A minibinder against an AIG2 family protein from Peptostreptococcaceae

The surface that the binder covers on this AIG2 family protein is largely helical, with tyrosines set among charged side chains and an acidic loop alongside. The binder has 74 residues and meets it mainly through its second and third helices.

Target sequence: MKCKMFVYGTLMKGYHNYDKYLKHKALSHKKAYIEGCMYHLPSKKCPAVIDGKDKVYGQVIEIKDDENGTTLKEVDYLERYFDGSDEIMYTREVRDVYYEDGTIEKINVYIFKNDKFLKDNETIYIKNGNWHDYNLKK

Starting binder: MIRVEGMTKEELRRDFEENWEEWRRELKRIYREEGIEALFEADRRIRRVMRALGFPEGIEGLHELVLEVLREDN

Structure prediction before any mutation:
């Protein structure tokens, strides 16, 4: 069973969660963006994307999953309780994804949902919506 | 049933480490009989206790155990 997800952080090819969860199932990866608003969460060493009007850059990763959707369930678990959180952090939601060739596809994306965490913890706005570029600059 | 409330850190560490297969079977039973949301709720309940006791290695191990449960055929 094939499925697609848009990823913008630690699940991107080149990052540790891709290697752990997706690498052995991945069929392809393509550059793309969504509309959103990206922050760095220093305490979790990861990005968070909420709804917004910025371009958020990432990758569409297509995977071969089993008939039970085991890999998708594993990623749902990783994201929902990211970094061992007792509270919901990210949930899977459908967004329009814009490919480099101009095509648009509706794809699952992990959107950050913990507004209390954003209020209670340091966040750093990433104006250009690009986690990889942000990490190259520090 | 996994009972963690009221345990000391050392009791919980010993039970988690020595009875890994019993933990796996009970979590698998919850997943199979009650569904994925019940599994995640059991995971959260246990993690809260592990965190309160200062047992982060247990949280990491429980994470891996839940992944094993998700990977098995029902």
């Amino acid at each position: 069973m094939k499925c697609k997800m848009f990823v913008y952080g630690t699940l991107m090819k080149g990052y540790h969660n891709y290697d752990k969860y997706l690498k052995h199932k991945a069929l392809s990866h393509k550059k793309a963006y969504i509309e959103g608003c990206m922050y760095h969460l220093p305490s979790k060493k990861c990005p968070a994307v909420i709804d917004g009007k910025d371009k958020v850059y990432g990758q569409v990763i297509e995977i071969k999953d089993d008939e039970n959707g085991t890999t998708l369930k594993e990623v749902d678990y990783l994201e929902r309780y990211f970094d061992g959180s007792d509270e919901i952090m990210y949930t899977r939601e459908v967004r329009d994804v814009y490919y480099e060739d101009g095509t648009i596809e509706k794809i699952n994306v992990y959107i950050f949902k913990n507004d209390k965490f954003l209020k209670d913890n340091e966040t750093i706005y990433i104006k250009n919506g690009n986690w990889h570029d942000y990490n190259l600059k520090k | 049933m996994i009972r963690v409330e009221g345990m000391t850190k050392e009791e919980l560490r010993r039970d988690f480490e020595e009875n890994w297969e019993e933990w796996r079977r009970e979590l698998k039973r919850i997943y199979r009989e009650e569904g994925i949301e019940a599994l995640f709720e059991a995971d959260r309940r246990i993690r809260r206790v592990m965190r309160a006791l200062g047992f982060p290695e247990g949280i990491e191990g429980l994470h891996e155990l839940v992944l094993e449960v998700l990977r098995e055929d029902n």

At the start, binder helix 2 runs across target Tyr77, Arg80 and Tyr81 to the loop bearing Asp86, while helix 3 reaches target Lys20, Tyr21, Glu74 and Tyr77. All structures and outcomes here come from prediction, and none has been measured. Each variant carries binder mutations made on the baseline, the best design so far, and is judged against it.

R47Q/M50F is predicted to be deleterious. Binder Arg47 lies against target Tyr81, hydrogen-bonds to the backbone of Gly84 and Ser85, and pairs with Asp86, whereas binder Met50 has no steady contact. The variant cannot be placed reliably. Glutamine gives up the charge, but the new phenylalanine may also contribute.

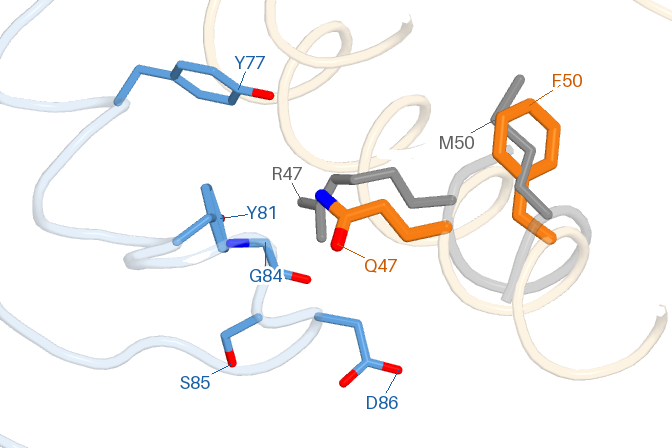
R47Q/M50F, with old side chains gray, new ones orange, and target residues including Tyr81 and Asp86 blue. These views use one predicted model apiece and draw its polar contacts as dashes; the discussion ignores those that don't recur across predictions.

R51Y/E64D also comes out as deleterious in prediction. It removes the charge that binder Arg51 offers target Asp86 and shortens the acid that reaches target Lys20. No dependable binding geometry emerges, perhaps because these salt bridges suffer together.

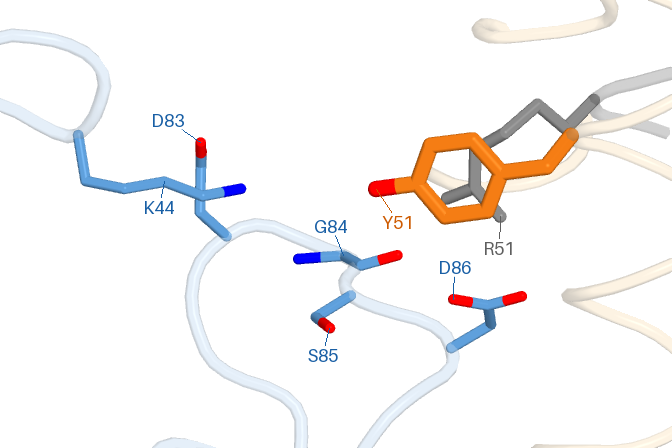
R51Y near target Lys44, Gly84 and Asp86.

The prediction for F40M/L70W/D73Q is strongly deleterious. In the baseline, binder Phe40 rests on target Tyr77, Arg80 and Tyr81, Leu70 on target Lys73 and Glu74, and Asp73 grazes target Asn68. Losing a central ring or adding tryptophan's bulk could explain why the variant's placement is uncertain.

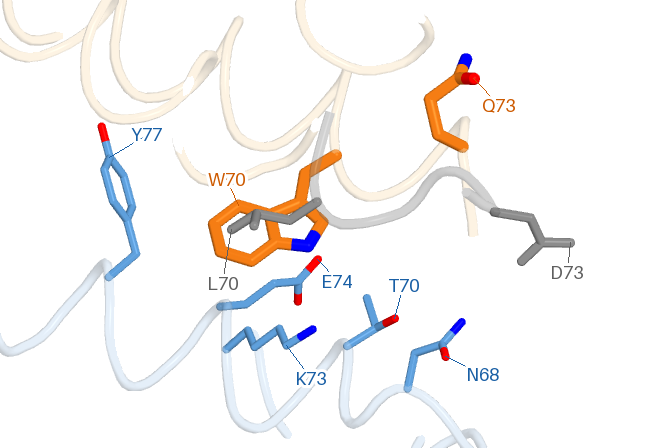
L70W/D73Q beside target Asn68, Lys73 and Glu74.

R3P/I36T is predicted to be beneficial and becomes the baseline. Position 3, in a loop, makes no steady contact either way. Thr36 leans on target Lys73 as isoleucine does, and binder Arg44 gains a hydrogen bond to the target's Asp86 backbone. A small polar group may suit the lysine's surroundings, though neither mutation is tested alone.

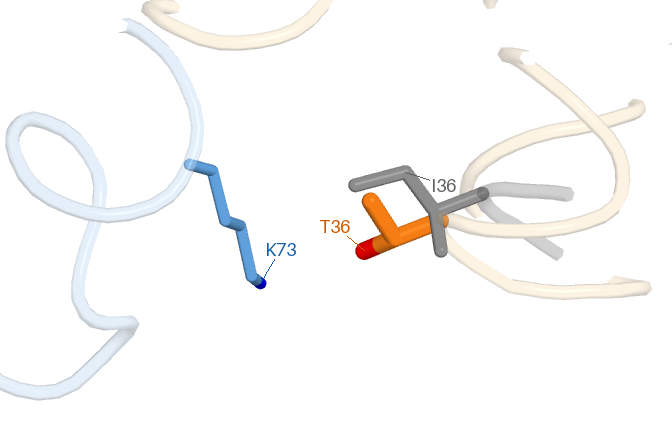
I36T next to target Lys73.

D43S/G61A is strongly beneficial in the model and is carried forward. Ser43 preserves aspartate's hydrogen bond and packing with target Tyr77, and position 61 stays off the interface. Binder Arg47 gains a hydrogen bond to Tyr77 and contact with target Gly84, although Arg44 loses its backbone bond and Leu67 leaves Tyr77. Removing an acid may free the nearby Arg47, and alanine may stabilize helix 3.

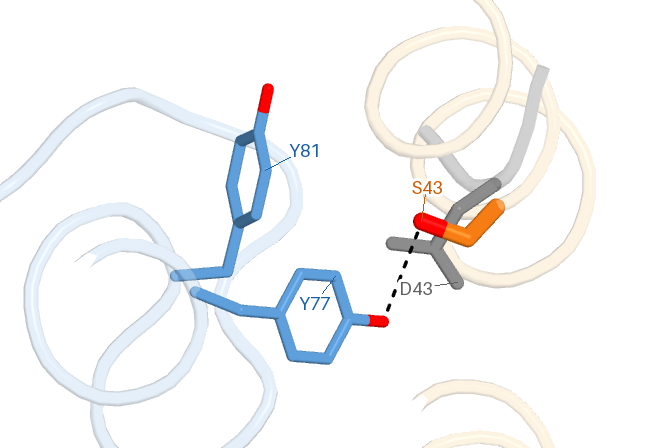
D43S with target Tyr77 and Tyr81.

For I59S/N74K, the computed effect is strongly deleterious. Binder Ile59 only brushes target Gly84, and neither new residue holds a steady contact. Elsewhere, binder Arg47 loses its hold on target Tyr77 and Tyr81, even as helix 3 gains contacts with Tyr77. The isoleucine may support the interface indirectly.

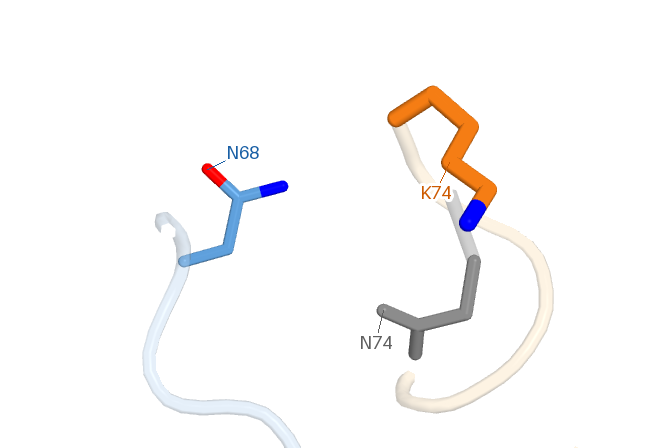
N74K near target Asn68, with the old binder laid onto the new pose.

F16L/W20R/E68Q is predicted to be beneficial, and all three mutations join the baseline. None of these positions steadily touches the target, before or after. Binder Arg44 regains its bond to the target's Asp86 backbone, Arg47 loses its bond to target Gly84, and Arg51 settles against Asp86 while nearing the like charge of target Lys44. These mixed shifts do not clearly explain the gain.

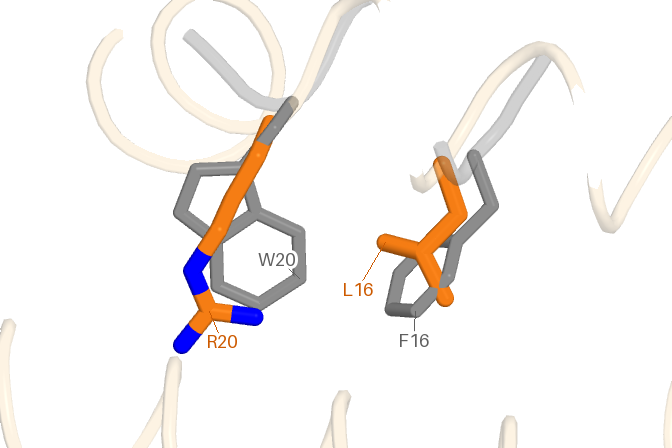
F16L/W20R, with no target residue close enough to be drawn.

T36I/S43D/Q68E, which restores three starting residues, is expected to be strongly deleterious. Ile36 still meets target Lys73, Asp43 still bonds to target Tyr77, and position 68 remains out of contact, yet the binder sits differently. Similar local contacts can thus accompany a different overall fit.

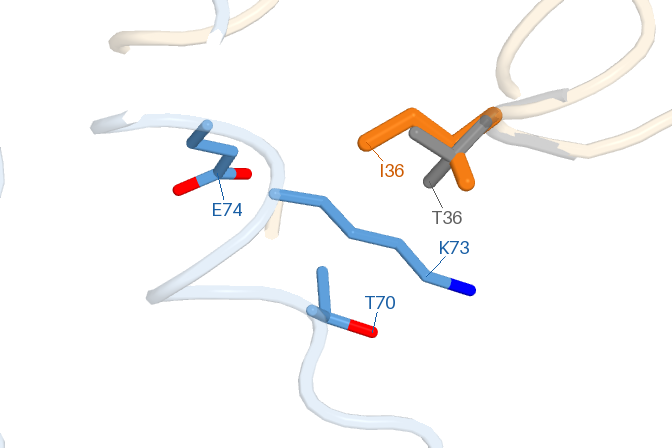
T36I near target Thr70, Lys73 and Glu74, with the old binder laid onto the new pose.

Modelling finds F40I/R47Y strongly deleterious. Binder Phe40 now spans target Asp76, Tyr77, Arg80 and Tyr81, while Arg47 links Tyr77 to the acidic loop. The variant has no trustworthy placement, possibly because branched isoleucine cannot reproduce the broad face of a ring.

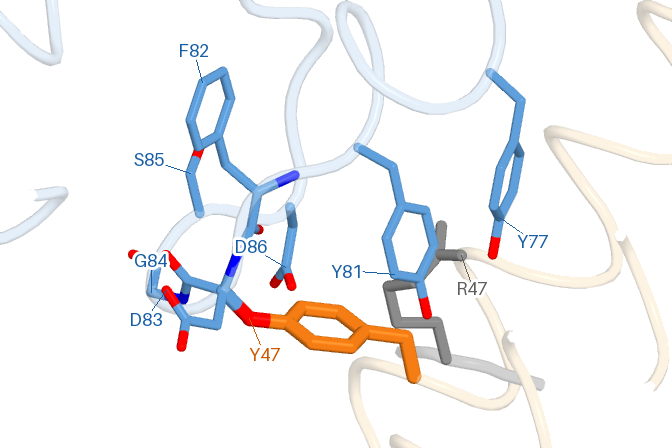
R47Y beside target Tyr77, Tyr81 and Asp86.

S43Y/L70R/R71Q is likewise strongly deleterious by prediction, and its position on the target is unresolved. Tyrosine may crowd the space serine occupies beside target Tyr77. Arg70 puts positive charge where leucine touches target Lys73, and Gln71 cannot retain the salt bridge to target Glu74.

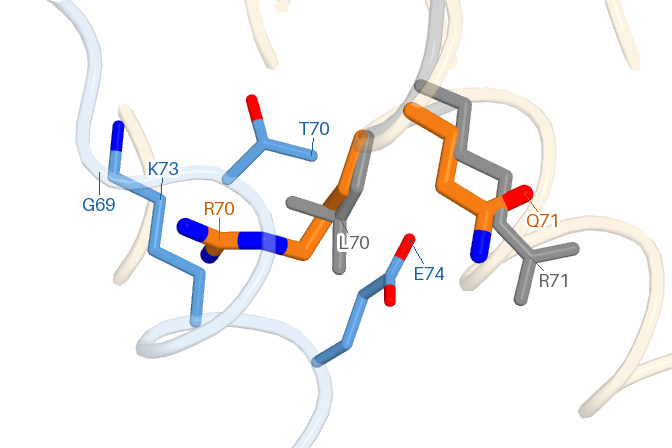
L70R/R71Q near target Lys73 and Glu74, with the variant laid onto the earlier design's pose.

With F40H/H63E, the predicted outcome is strongly deleterious. Binder Phe40 and His63 both touch target Tyr77, and His63 also hydrogen-bonds to target Tyr21. No convincing complex forms in the model, suggesting that a more polar ring and an acid together suit this aromatic patch poorly.

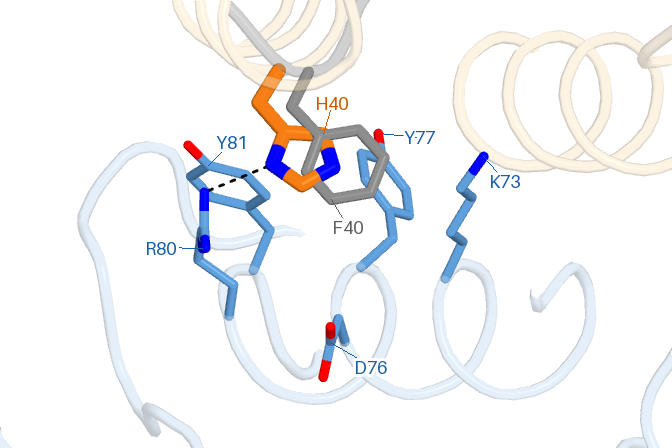
F40H among target Asp76, Tyr77, Arg80 and Tyr81.

V66L/R71A is computed to be strongly deleterious. Leucine enlarges the valine that sits against target Tyr77, and alanine removes the ion pair with target Glu74. Either crowding or lost attraction could account for the absence of a reliable pose.

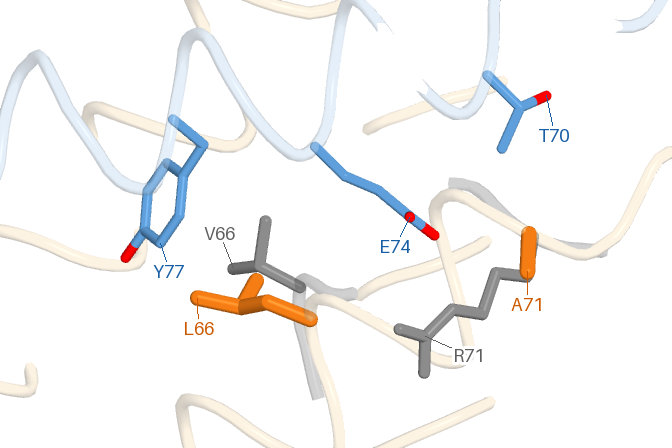
V66L/R71A with target Thr70, Glu74 and Tyr77.

E37R/L67F has a strongly deleterious predicted effect. The salt bridge from binder Glu37 to target Arg80 gives way to neighboring positive charges, a plausible cause. Phe67 keeps leucine's contacts with target Tyr21 and Glu74 and adds Tyr77, and binder Arg44 and Arg48 pair with target Glu87, but these additions do not rescue the variant.

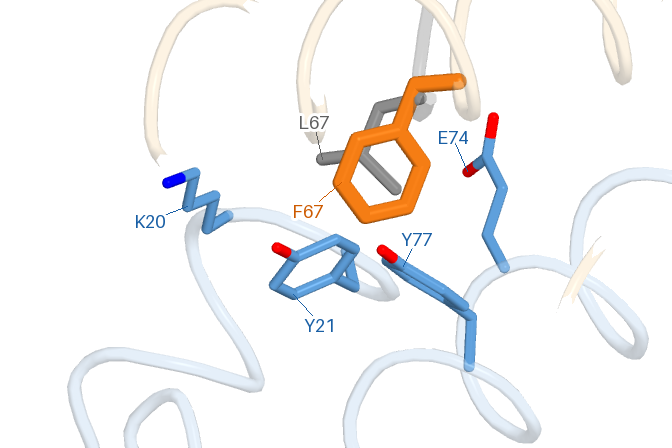
L67F amid target Tyr21, Glu74 and Tyr77.

R44F/I59H is predicted to be deleterious. Phe44 keeps contact with target Tyr81 and Asp86 and reaches Glu87, but lacks arginine's backbone hydrogen bond. His59 touches target Gly84, as isoleucine does. Binder Arg48 loses its salt bridge to Asp86, and such losses at the loop may outweigh new hydrogen bonds from binder Arg47 and Asn74.

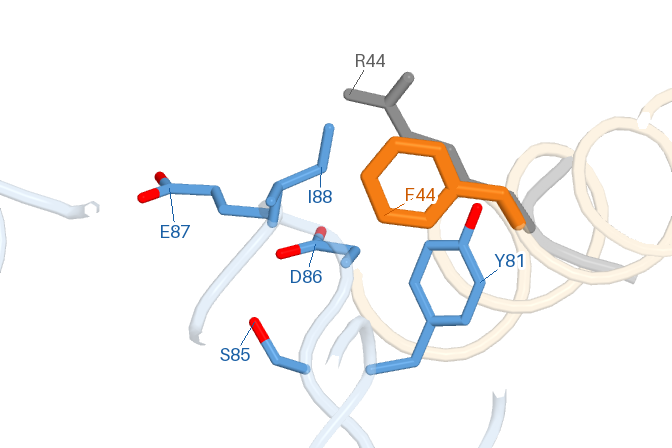
R44F against target Tyr81, Asp86 and Glu87.

The model rates E21D/H63E as deleterious. Binder position 21 has no steady contact in either form. Glu63 lies against target Tyr77 and Leu78 without histidine's hydrogen bond to target Tyr21, and binder Glu64 loses its pairing with target Lys20. A carboxylate probably fits these largely nonpolar neighbors poorly.

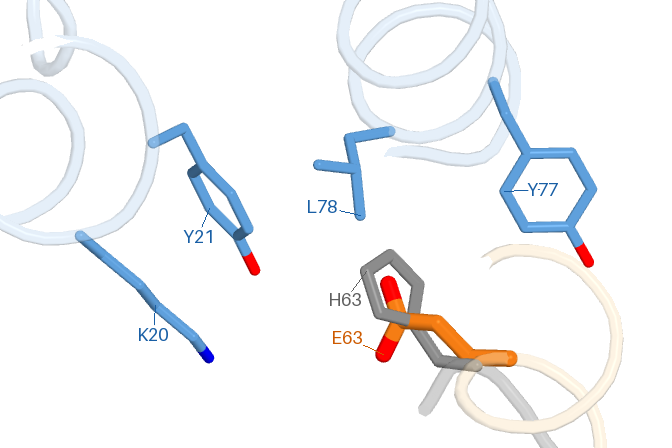
H63E with target Lys20, Tyr21, Tyr77 and Leu78.

F40D/R47K is strongly deleterious in prediction, leaving no well-defined pose. Aspartate puts a small charged group where phenylalanine covers the target's tyrosines and Asp76. Lysine keeps the charge of Arg47 but offers less scope for hydrogen bonding to target Tyr77 and Ser85.

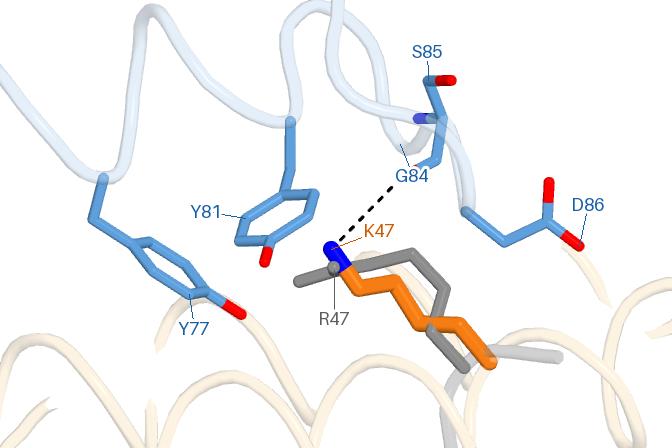
R47K near target Tyr77, Ser85 and Asp86.

R47S/H63F is predicted to be neutral, so the baseline stands. Ser47 only skims target Gly84 and Asp86, surrendering arginine's network. Phe63 loses the bond to target Tyr21 but rests on Tyr77 and Leu78. Nonpolar packing there may offset the loss, or Arg47 may matter less than its contacts suggest.

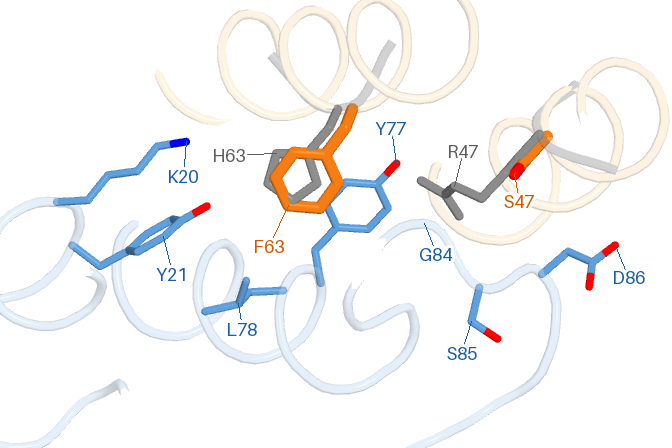
R47S/H63F with target Tyr21, Tyr77, Leu78, Gly84 and Asp86.

For E37Y/F40L/R44H, the prediction is strongly deleterious. The mutations remove the acid paired with target Arg80, the ring over target Tyr77 and Tyr81, and the arginine bonded to the target's Asp86 backbone. The binder cannot be positioned with confidence, and the individual effects cannot be separated.

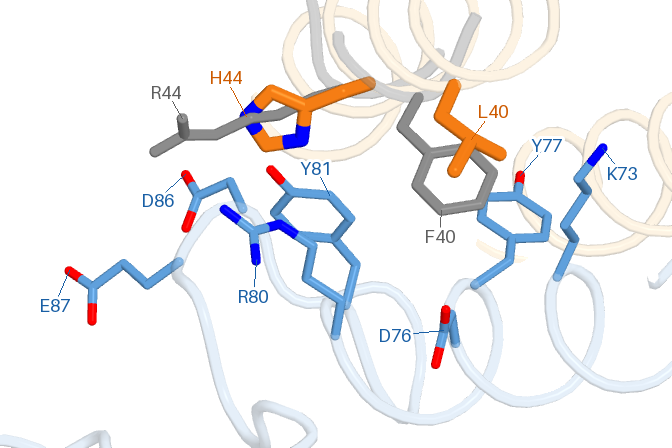
F40L/R44H beside target Tyr77, Arg80, Tyr81 and Asp86.

F40E/R44K/E64Y is modelled as strongly deleterious, with no dependable docking arrangement. Glutamate replaces aromatic packing with a charge near target Asp76, lysine may not reproduce arginine's contacts with target Tyr81 and Asp86, and tyrosine cannot form the salt bridge to target Lys20.

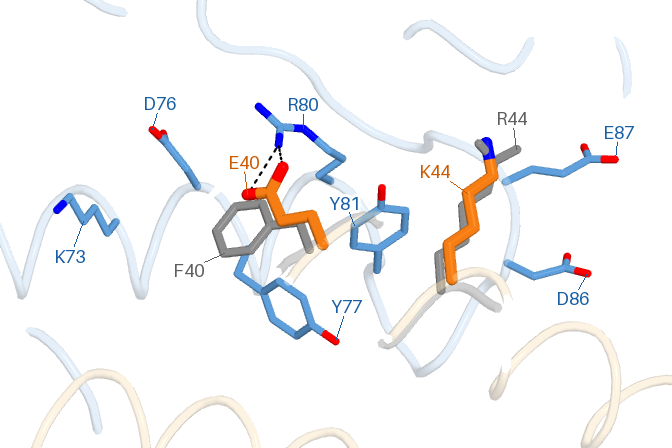
F40E/R44K near target Asp76, Tyr77, Tyr81 and Asp86.

The best design overall is R3P/F16L/W20R/I36T/D43S/G61A/E68Q. Together these mutations are predicted to be strongly beneficial relative to the start, and the interface is modelled with confidence.

Final binder: MIPVEGMTKEELRRDLEENREEWRRELKRIYREEGTEALFEASRRIRRVMRALGFPEGIEALHELVLQVLREDN

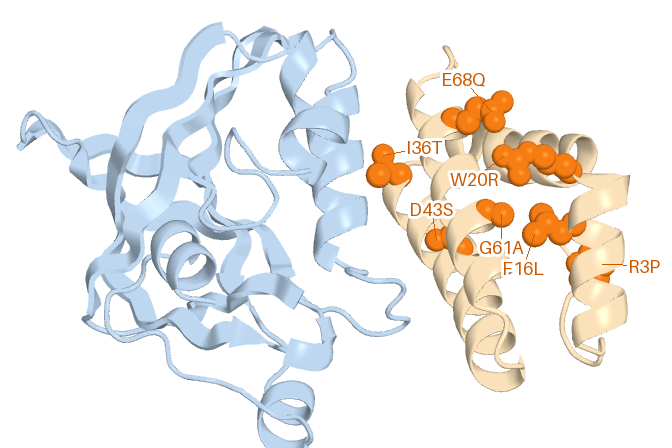
The whole final complex, with the target pale blue, the binder pale orange and side chains that differ from the start as orange spheres.

The predictions favor a binder that surrounds target Tyr77 and Tyr81 with closely fitting, uncharged side chains: Phe40, a small hydrogen-bonding Ser43, Val66 and a ring at position 63. Every variant replacing Phe40 fares much worse, although each carries other mutations too. Binder Thr36, Leu67 and Leu70 extend the packing over target Lys73 and Glu74, and binder Tyr31 hydrogen-bonds to Lys73.

Around this center, the predictions favor complementary charge. Binder arginines 44, 47, 48 and 51 face the target's Asp86 loop, though Arg47 can give way to serine when Phe63 accompanies it. Binder Glu37, Glu64 and Arg71 pair with target Arg80, Lys20 and Glu74, respectively. As far as combined mutations allow a judgment, the things to avoid are acids at binder positions 40, 43 and 63, a positive charge facing target Arg80, and added bulk at binder positions 43, 66 and 70.